Biochemist: The target is an antitoxin SocA-like Panacea domain-containing protein from Alphaproteobacteria.

Its sequence is: MTSKAFYLYPMSYSPLAVANTFIAEFGGGGGIDHMKLQKLTYYAYGWSLAFRNKPLLKEGPEVWQYGPVFDSLYRSMASHGSKPIAEPIKANPFQPAPIVPETDGDTRNLIRWVWDRYGGMSGLRLSDETHKAGTPWQIEAAKHGYRVPSHHRIPDEQIQSFFKAEAARLDG

The starting 63-residue minibinder is: MSEFKIPEKKFRKLLRAVIENPPGSREELEELMKRLGIDPSLLDEVIEALIMMNSSFYEKFKK

Structure prediction before any mutation:
Amino acid sequence: MTSKAFYLYPMSYSPLAVANTFIAEFGGGGGIDHMKLQKLTYYAYGWSLAFRNKPLLKEGPEVWQYGPVFDSLYRSMASHGSKPIAEPIKANPFQPAPIVPETDGDTRNLIRWVWDRYGGMSGLRLSDETHKAGTPWQIEAAKHGYRVPSHHRIPDEQIQSFFKAEAARLDG
Amino acid sequence: MSEFKIPEKKFRKLLRAVIENPPGSREELEELMKRLGIDPSLLDEVIEALIMMNSSFYEKFKK
Repeated sequence: MTSKAFYLYPMSYSPLAVANTFIAEFGGGGGIDHMKLQKLTYYAYGWSLAFRNKPLLKEGPEVWQYGPVFDSLYRSMASHGSKPIAEPIKANPFQPAPIVPETDGDTRNLIRWVWDRYGGMSGLRLSDETHKAGTPWQIEAAKHGYRVPSHHRIPDEQIQSFFKAEAARLDG
Repeated sequence: MSEFKIPEKKFRKLLRAVIENPPGSREELEELMKRLGIDPSLLDEVIEALIMMNSSFYEKFKK
């Protein structure tokens, strides 16, 4: 996969739309745990910044103790209890659950690529990965002595820089 | 929850310990927390977080 293919489709989605796409494609056989969905959505966000130079989502991730979290996605999932999520979640009861449409093939391919890379890891391991030294979460949390204000965003510049460095390692 | 209720160094030790050797019960988890110097009054909050990360294993830790 070359990075040029992702530049053709600069779409902006809700975090829920991307999470629901993971659920719709990969949630069969028992669903996907809440924190795993958060991390998969974060990785889609980060790789999209590296490949497309524009945010995939209308919202950026925040610094939470459990790693990067999208606040609106957390709120949507919290209403569904602690069970793994096996069916797409509606944003309101009167509209279909948001998804990335099949006509946006490049974003769908990004989501599948992210699943192929990270989908075998538990939410626990994915959370630990985002805490490692040099990650966007760790750098931002450390600036605040790990006492971060509520709703503090991880800057897109840090996320993009990290994932561009990761992309360069894949090419080498 | 965006608030850091556990000091980060202790939280990382907890995560790594749980990954390497998952506790088999609430009591084992509480003992692990004590060994790491984590306030045992946070047990239910830690359990809720672990359920969000692996519900099939940690759901049994609910009261």

Where is the site?

Structural biologist: It spans helical target residues, including Met35, Leu124, Asp128 and Trp137, and loop residues such as Asp33, Gln65, Tyr66 and Tyr146. All structures and outcomes here are computed, not measured.

Biochemist: Each round alters the best binder so far, the reference. Ile19, in binder helix 1, rests against target Leu124, Arg125 and Asp128. True or false: Ile19→Val changes binding very little.

Structural biologist: False; predicted binding deteriorates sharply, and no reliable pose emerges. Valine is just one carbon smaller, so reach probably matters here.

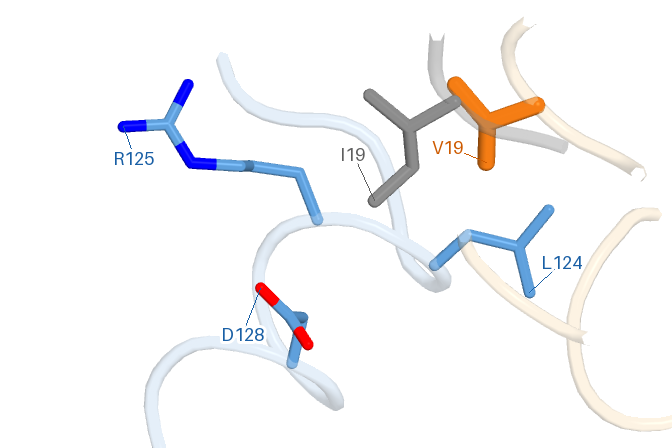
Ile19→Val, with the old side chain gray, the new one orange, and target Leu124, Arg125 and Asp128 blue. Throughout, dashed lines are the polar contacts of just the one model drawn; a bond that most other predictions lack is treated as absent in the text.

Biochemist: Binder loop residue Phe4 nestles among target Trp64, Gln65, Trp137, Tyr146 and Val148. True or false: Phe4→Met would outperform the reference.

Structural biologist: False; it is predicted to underperform badly. Methionine loses target Trp64 and Val148, suggesting that a flexible chain fills this aromatic pocket less well than a ring.

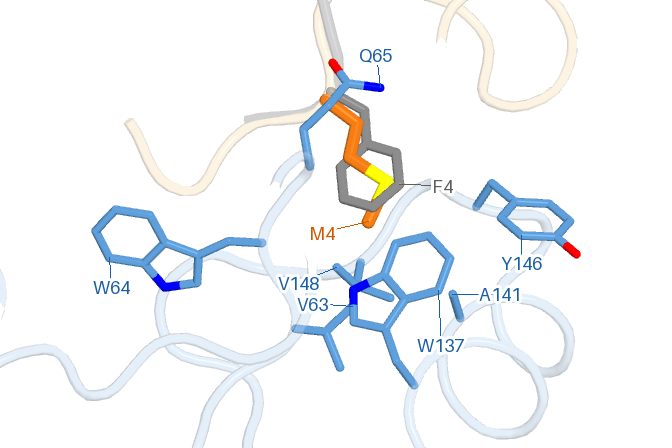
Phe4→Met amid target Trp64, Gln65, Trp137, Tyr146 and Val148.

Biochemist: Leu15, in binder helix 1, touches target Asp128. Would you expect Leu15→Met to help engagement?

Structural biologist: No, it is expected to hinder it. Methionine adds target Leu124 and His131, but contacts with target Gly123 and Pro84 disappear elsewhere. The longer chain may disturb how the binder sits.

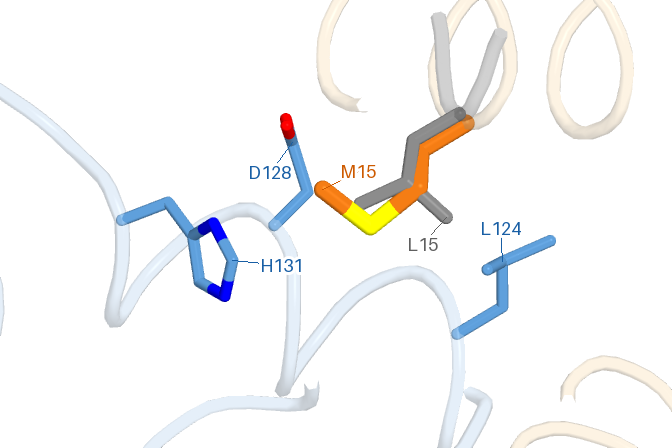
Leu15→Met beside target Leu124, Asp128 and His131.

Biochemist: Back to binder Ile19, against target Leu124, Arg125 and Asp128. Is Ile19→Asn favourable or unfavourable?

Structural biologist: Strongly unfavourable, by prediction. Asparagine only grazes target Leu124. Taken with valine, this suggests the position needs both nonpolar character and bulk.

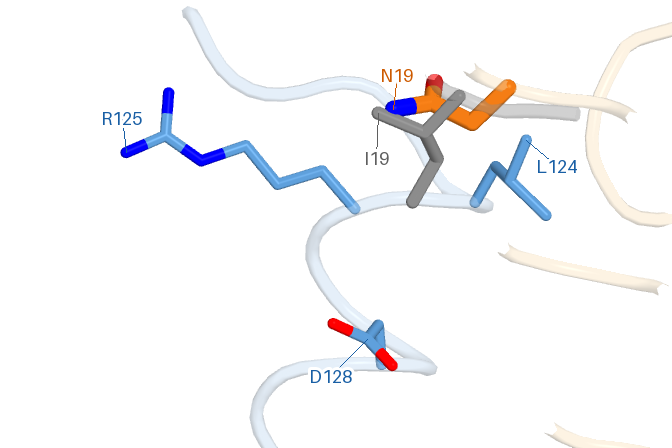
Ile19→Asn beside target Leu124, Arg125 and Asp128.

Biochemist: Is binding preserved with Phe4→Asp, which removes the ring lying against target Trp64, Trp137 and Tyr146?

Structural biologist: No, predicted binding is greatly reduced, with no dependable placement. A small, charged group is probably costly to bury in that pocket.

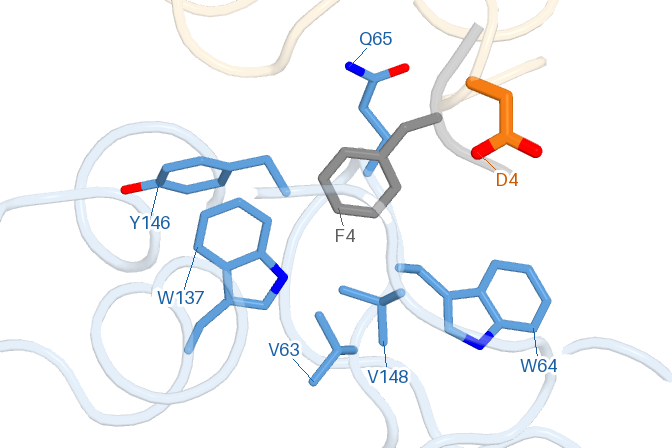
Phe4→Asp laid onto the earlier design's pose, with target Trp64, Trp137, Tyr146 and Val148.

Biochemist: Binder loop residue Asn54 just brushes target Asp33. Does Asn54→Asp compromise binding?

Structural biologist: No, it is a predicted improvement and becomes the reference. The new carboxylate lies near target Asp33, where repulsion would be expected, and binder Met53 shifts its packing from target Gly123 to Ser127. These contacts don't explain the gain.

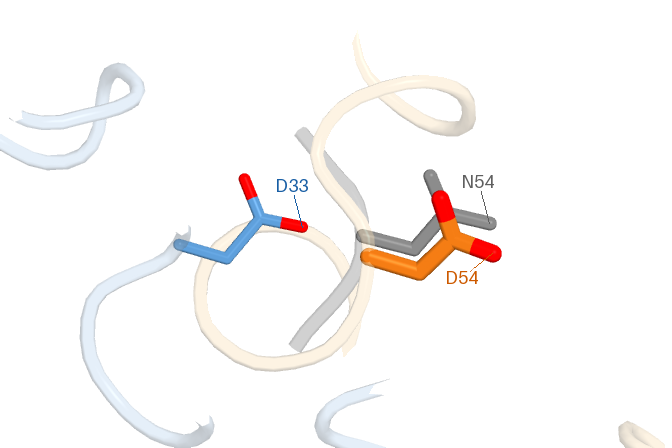
Asn54→Asp next to target Asp33.

Biochemist: Binder Glu8, in helix 1, meets target Trp137 and Tyr146. Binder Ile51, in helix 3, skims target Ser82, while binder Ser55, in helix 4, hydrogen-bonds to target Asp33 and touches Pro84. True or false: Glu8→Phe/Ile51→Gly/Ser55→Pro changes binding very little.

Structural biologist: False; modelled binding deteriorates severely, leaving the pose uncertain. Proline lacks serine's hydroxyl and backbone NH, and glycine can loosen a helix, but no single substitution can be blamed.

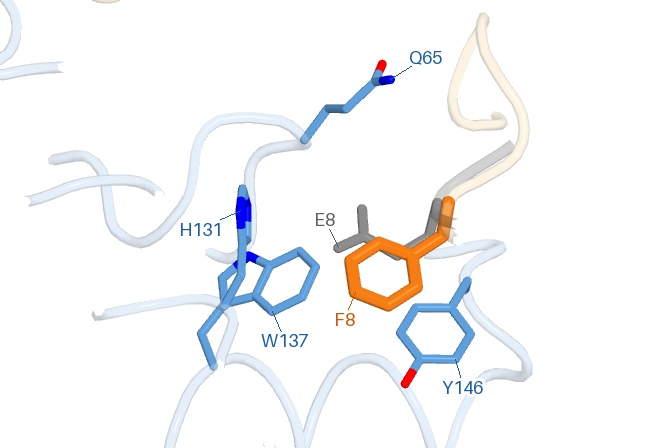
Glu8→Phe with target Gln65, His131, Trp137 and Tyr146.

Biochemist: Met53, in binder helix 3, lies against target Met35, Tyr66, Leu124 and Ser127. True or false: Met53→Lys would outperform the reference.

Structural biologist: False; it is computed to fall far short, with no convincing pose. Lysine likely brings a charge into a largely nonpolar hollow.

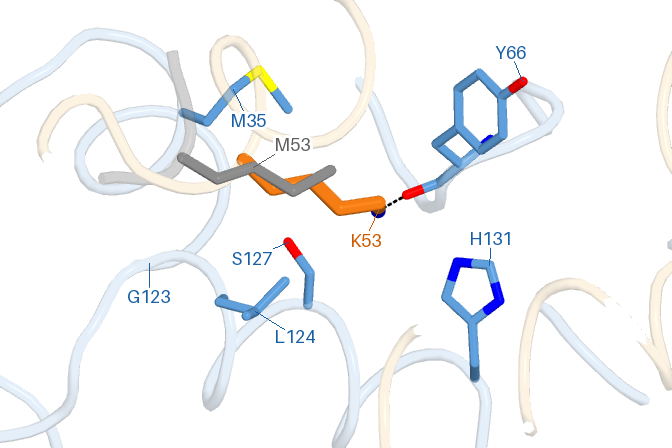
Met53→Lys among target Met35, Tyr66, Leu124 and Ser127.

Biochemist: Would you expect Met53→Phe to help, given the same target neighbours?

Structural biologist: No, predicted engagement seems unaffected, so methionine stays. Phenylalanine packs against those neighbours and target Gly123, suggesting that the hollow accepts either large hydrophobic side chain.

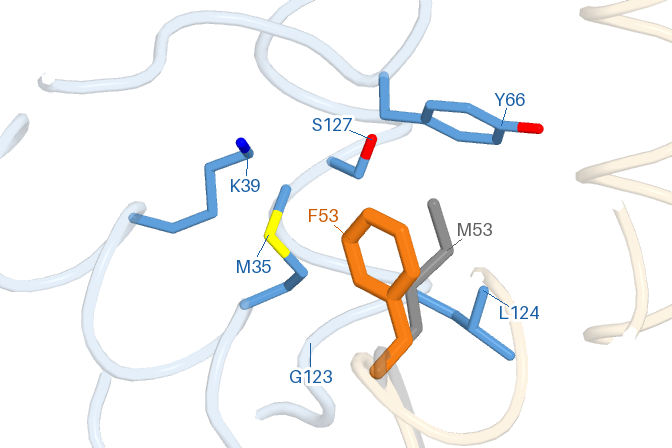
Met53→Phe among target Met35, Tyr66, Gly123, Leu124 and Ser127.

Biochemist: In binder helix 1, Glu8 touches target Trp137 and Tyr146, Lys9 has no lasting partner, and Phe11 meets target Gln65. Is binding preserved with Glu8→Phe/Lys9→Ser/Phe11→Tyr?

Structural biologist: Yes, essentially preserved in the prediction, and the reference stands. Both new rings reach target His131, and the tyrosine adds target Tyr66, while the serine stays uninvolved. Extra contacts need not bring a gain.

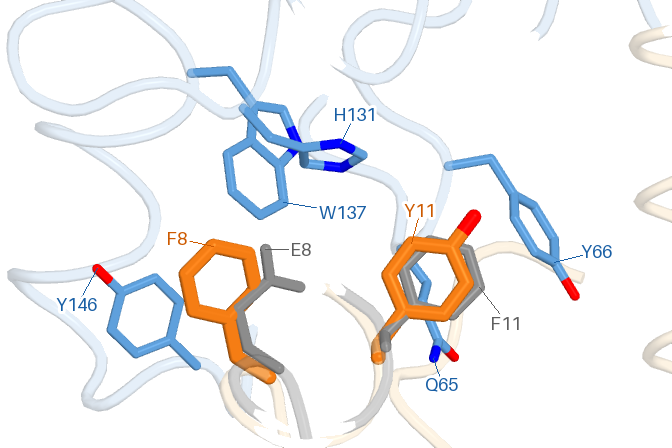
Glu8→Phe/Phe11→Tyr with target Gln65, Tyr66, His131, Trp137 and Tyr146.

Biochemist: Binder Glu8 still meets target Trp137 and Tyr146, and binder Asp54 and Ser55 sit by target Asp33. Does Glu8→Phe/Asp54→Asn/Ser55→Pro compromise binding?

Structural biologist: Yes, predicted binding suffers heavily, and no pose is trustworthy. Proline is a suspect, since it cannot donate serine's hydrogen bonds, but this combination also undoes the earlier gain at position 54.

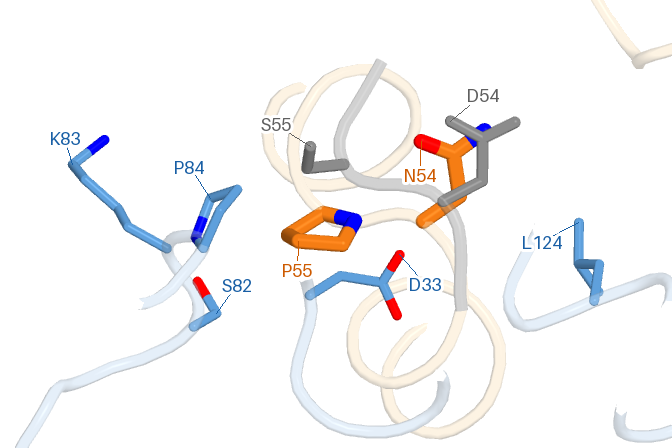
Asp54→Asn/Ser55→Pro near target Asp33, Ser82, Pro84 and Leu124.

Biochemist: Arg16, in binder helix 1, forms a salt bridge with target Asp128. True or false: Arg16→Asn changes binding very little.

Structural biologist: True, as modelled, and arginine is kept. Asparagine hardly reaches target Asp128, so that bridge seems dispensable, perhaps because binder Arg12 can pair with the same carboxylate.

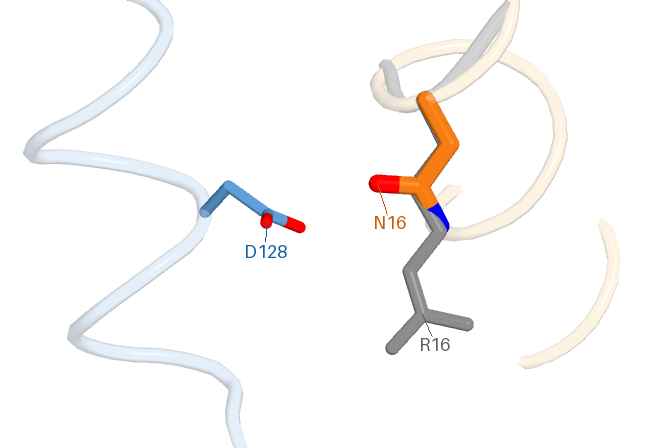
Arg16→Asn opposite target Asp128.

Biochemist: Binder Phe11 leans on target Gln65. True or false: Phe11→Ser would outperform the reference.

Structural biologist: True, it is predicted to do so, and it becomes the reference. Serine only brushes target Gln65, but binder Leu15 gains target Tyr66, and binder Met52 and Met53 exchange some partners. Removing the ring may let other residues settle better.

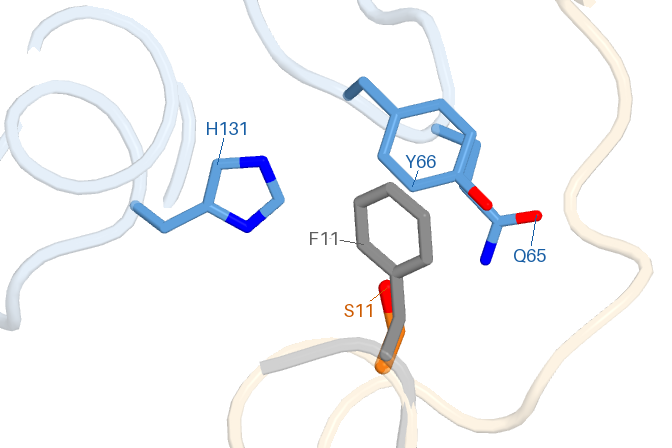
Phe11→Ser near target Gln65, Tyr66 and His131.

Biochemist: Binder loop residue Glu3 grazes target Gln65. Would you expect Glu3→Asp to help?

Structural biologist: No, computed engagement looks unchanged, so glutamate remains. Aspartate makes only glancing contact with target Gln65 and Ser150, consistent with a peripheral position.

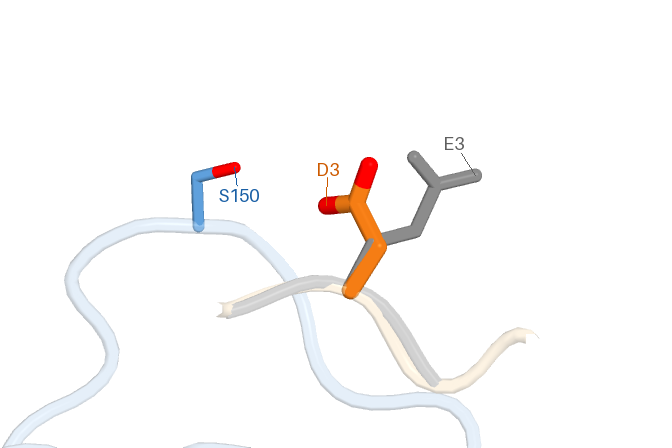
Glu3→Asp near target Ser150.

Biochemist: Binder Glu8 now hydrogen-bonds to target His131 while lying against Trp137 and Tyr146. Is Glu8→Asp favourable or unfavourable?

Structural biologist: Unfavourable, by prediction. Aspartate scarcely reaches target Tyr146, and the pose shifts, with the binder's first residues losing contacts to target Val63 and Trp64. The charge is unchanged, so lost length is the likely cause.

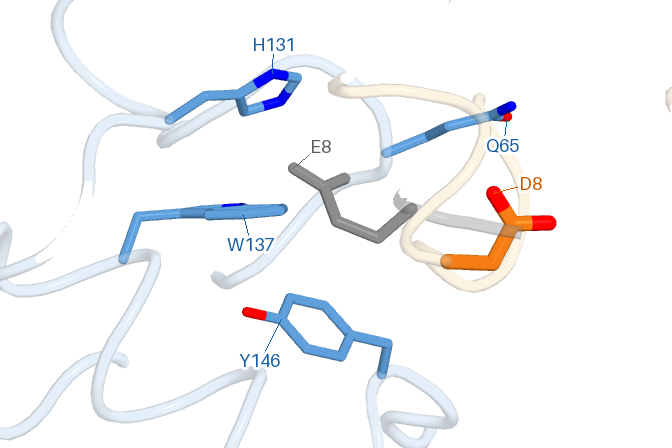
Glu8→Asp with target Gln65, His131, Trp137 and Tyr146.

Biochemist: Binder loop residue Lys5 makes a backbone hydrogen bond to target Gln65. Binder Glu8 meets target His131, Trp137 and Tyr146, and Phe57, in binder helix 4, touches target Leu124. Is binding preserved with Lys5→Tyr/Glu8→Phe/Phe57→Leu?

Structural biologist: Preserved and improved in the prediction, making this the reference. Binder Tyr5 keeps the backbone bond, packs against target Gln65 and Tyr66, and hydrogen-bonds to the latter. Binder Phe8 covers glutamate's former partners, while Leu57 only skims target Leu124. Added aromatic packing may help, but no substitution is tested alone.

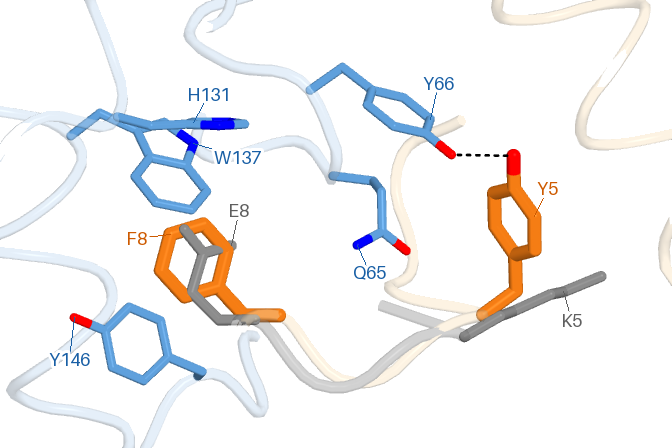
Lys5→Tyr/Glu8→Phe with target Gln65, Tyr66, His131, Trp137 and Tyr146.

Biochemist: Binder loop residue Ser2 touches target Ser150 and hydrogen-bonds to the backbone of target His151. Does Ser2→Gln compromise binding?

Structural biologist: No, predicted binding matches the reference, which keeps serine. Glutamine lightly brushes target Arg147 through His151, so the lost hydrogen bond probably contributes little.

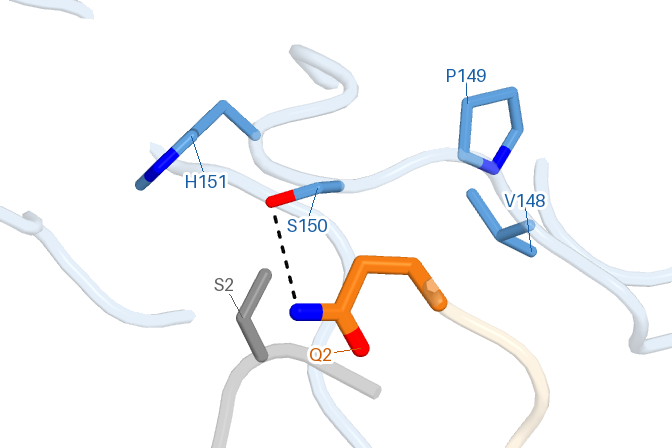
Ser2→Gln, with the old binder laid onto the new pose, beside target Val148, Pro149, Ser150 and His151.

Biochemist: Which design is best overall?

Structural biologist: The one carrying Lys5→Tyr/Glu8→Phe/Phe11→Ser/Asn54→Asp/Phe57→Leu. It is predicted to bind far better than the start, with a confidently modelled interface.

Its sequence is: MSEFYIPFKKSRKLLRAVIENPPGSREELEELMKRLGIDPSLLDEVIEALIMMDSSLYEKFKK

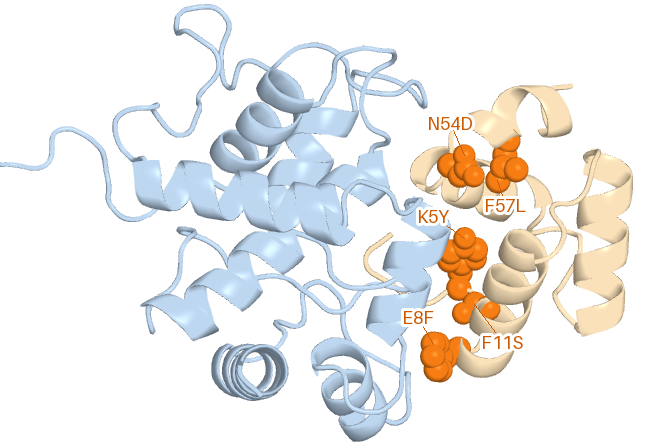
The final complex, with the target pale blue, the binder pale orange, and side chains that differ from the start as orange spheres.

Biochemist: What does this target want from a binder?

Structural biologist: The predictions favour hydrophobic anchors that fit closely. These are an aromatic ring at binder position 4 among target Trp64, Trp137 and Tyr146; leucine at 15 and isoleucine at 19 against the target helix bearing Leu124; and methionine or phenylalanine at 53 beside target Met35 and Tyr66.

Polar contacts surround them in the model. The backbone of binder residues 5 and 6 bonds to target Gln65, and that of binder Met52 to target His34 and Met35. Binder Ser55 bonds to target Asp33, and binder Arg12 pairs with target Asp128.

The predictions also favour binder Ser11 and Asp54 and, as a set, Tyr5, Phe8 and Leu57. They argue against charge at 4 or 53, methionine at 4 or 15, a smaller or polar residue at 19, aspartate at 8, and combinations that put proline at 55.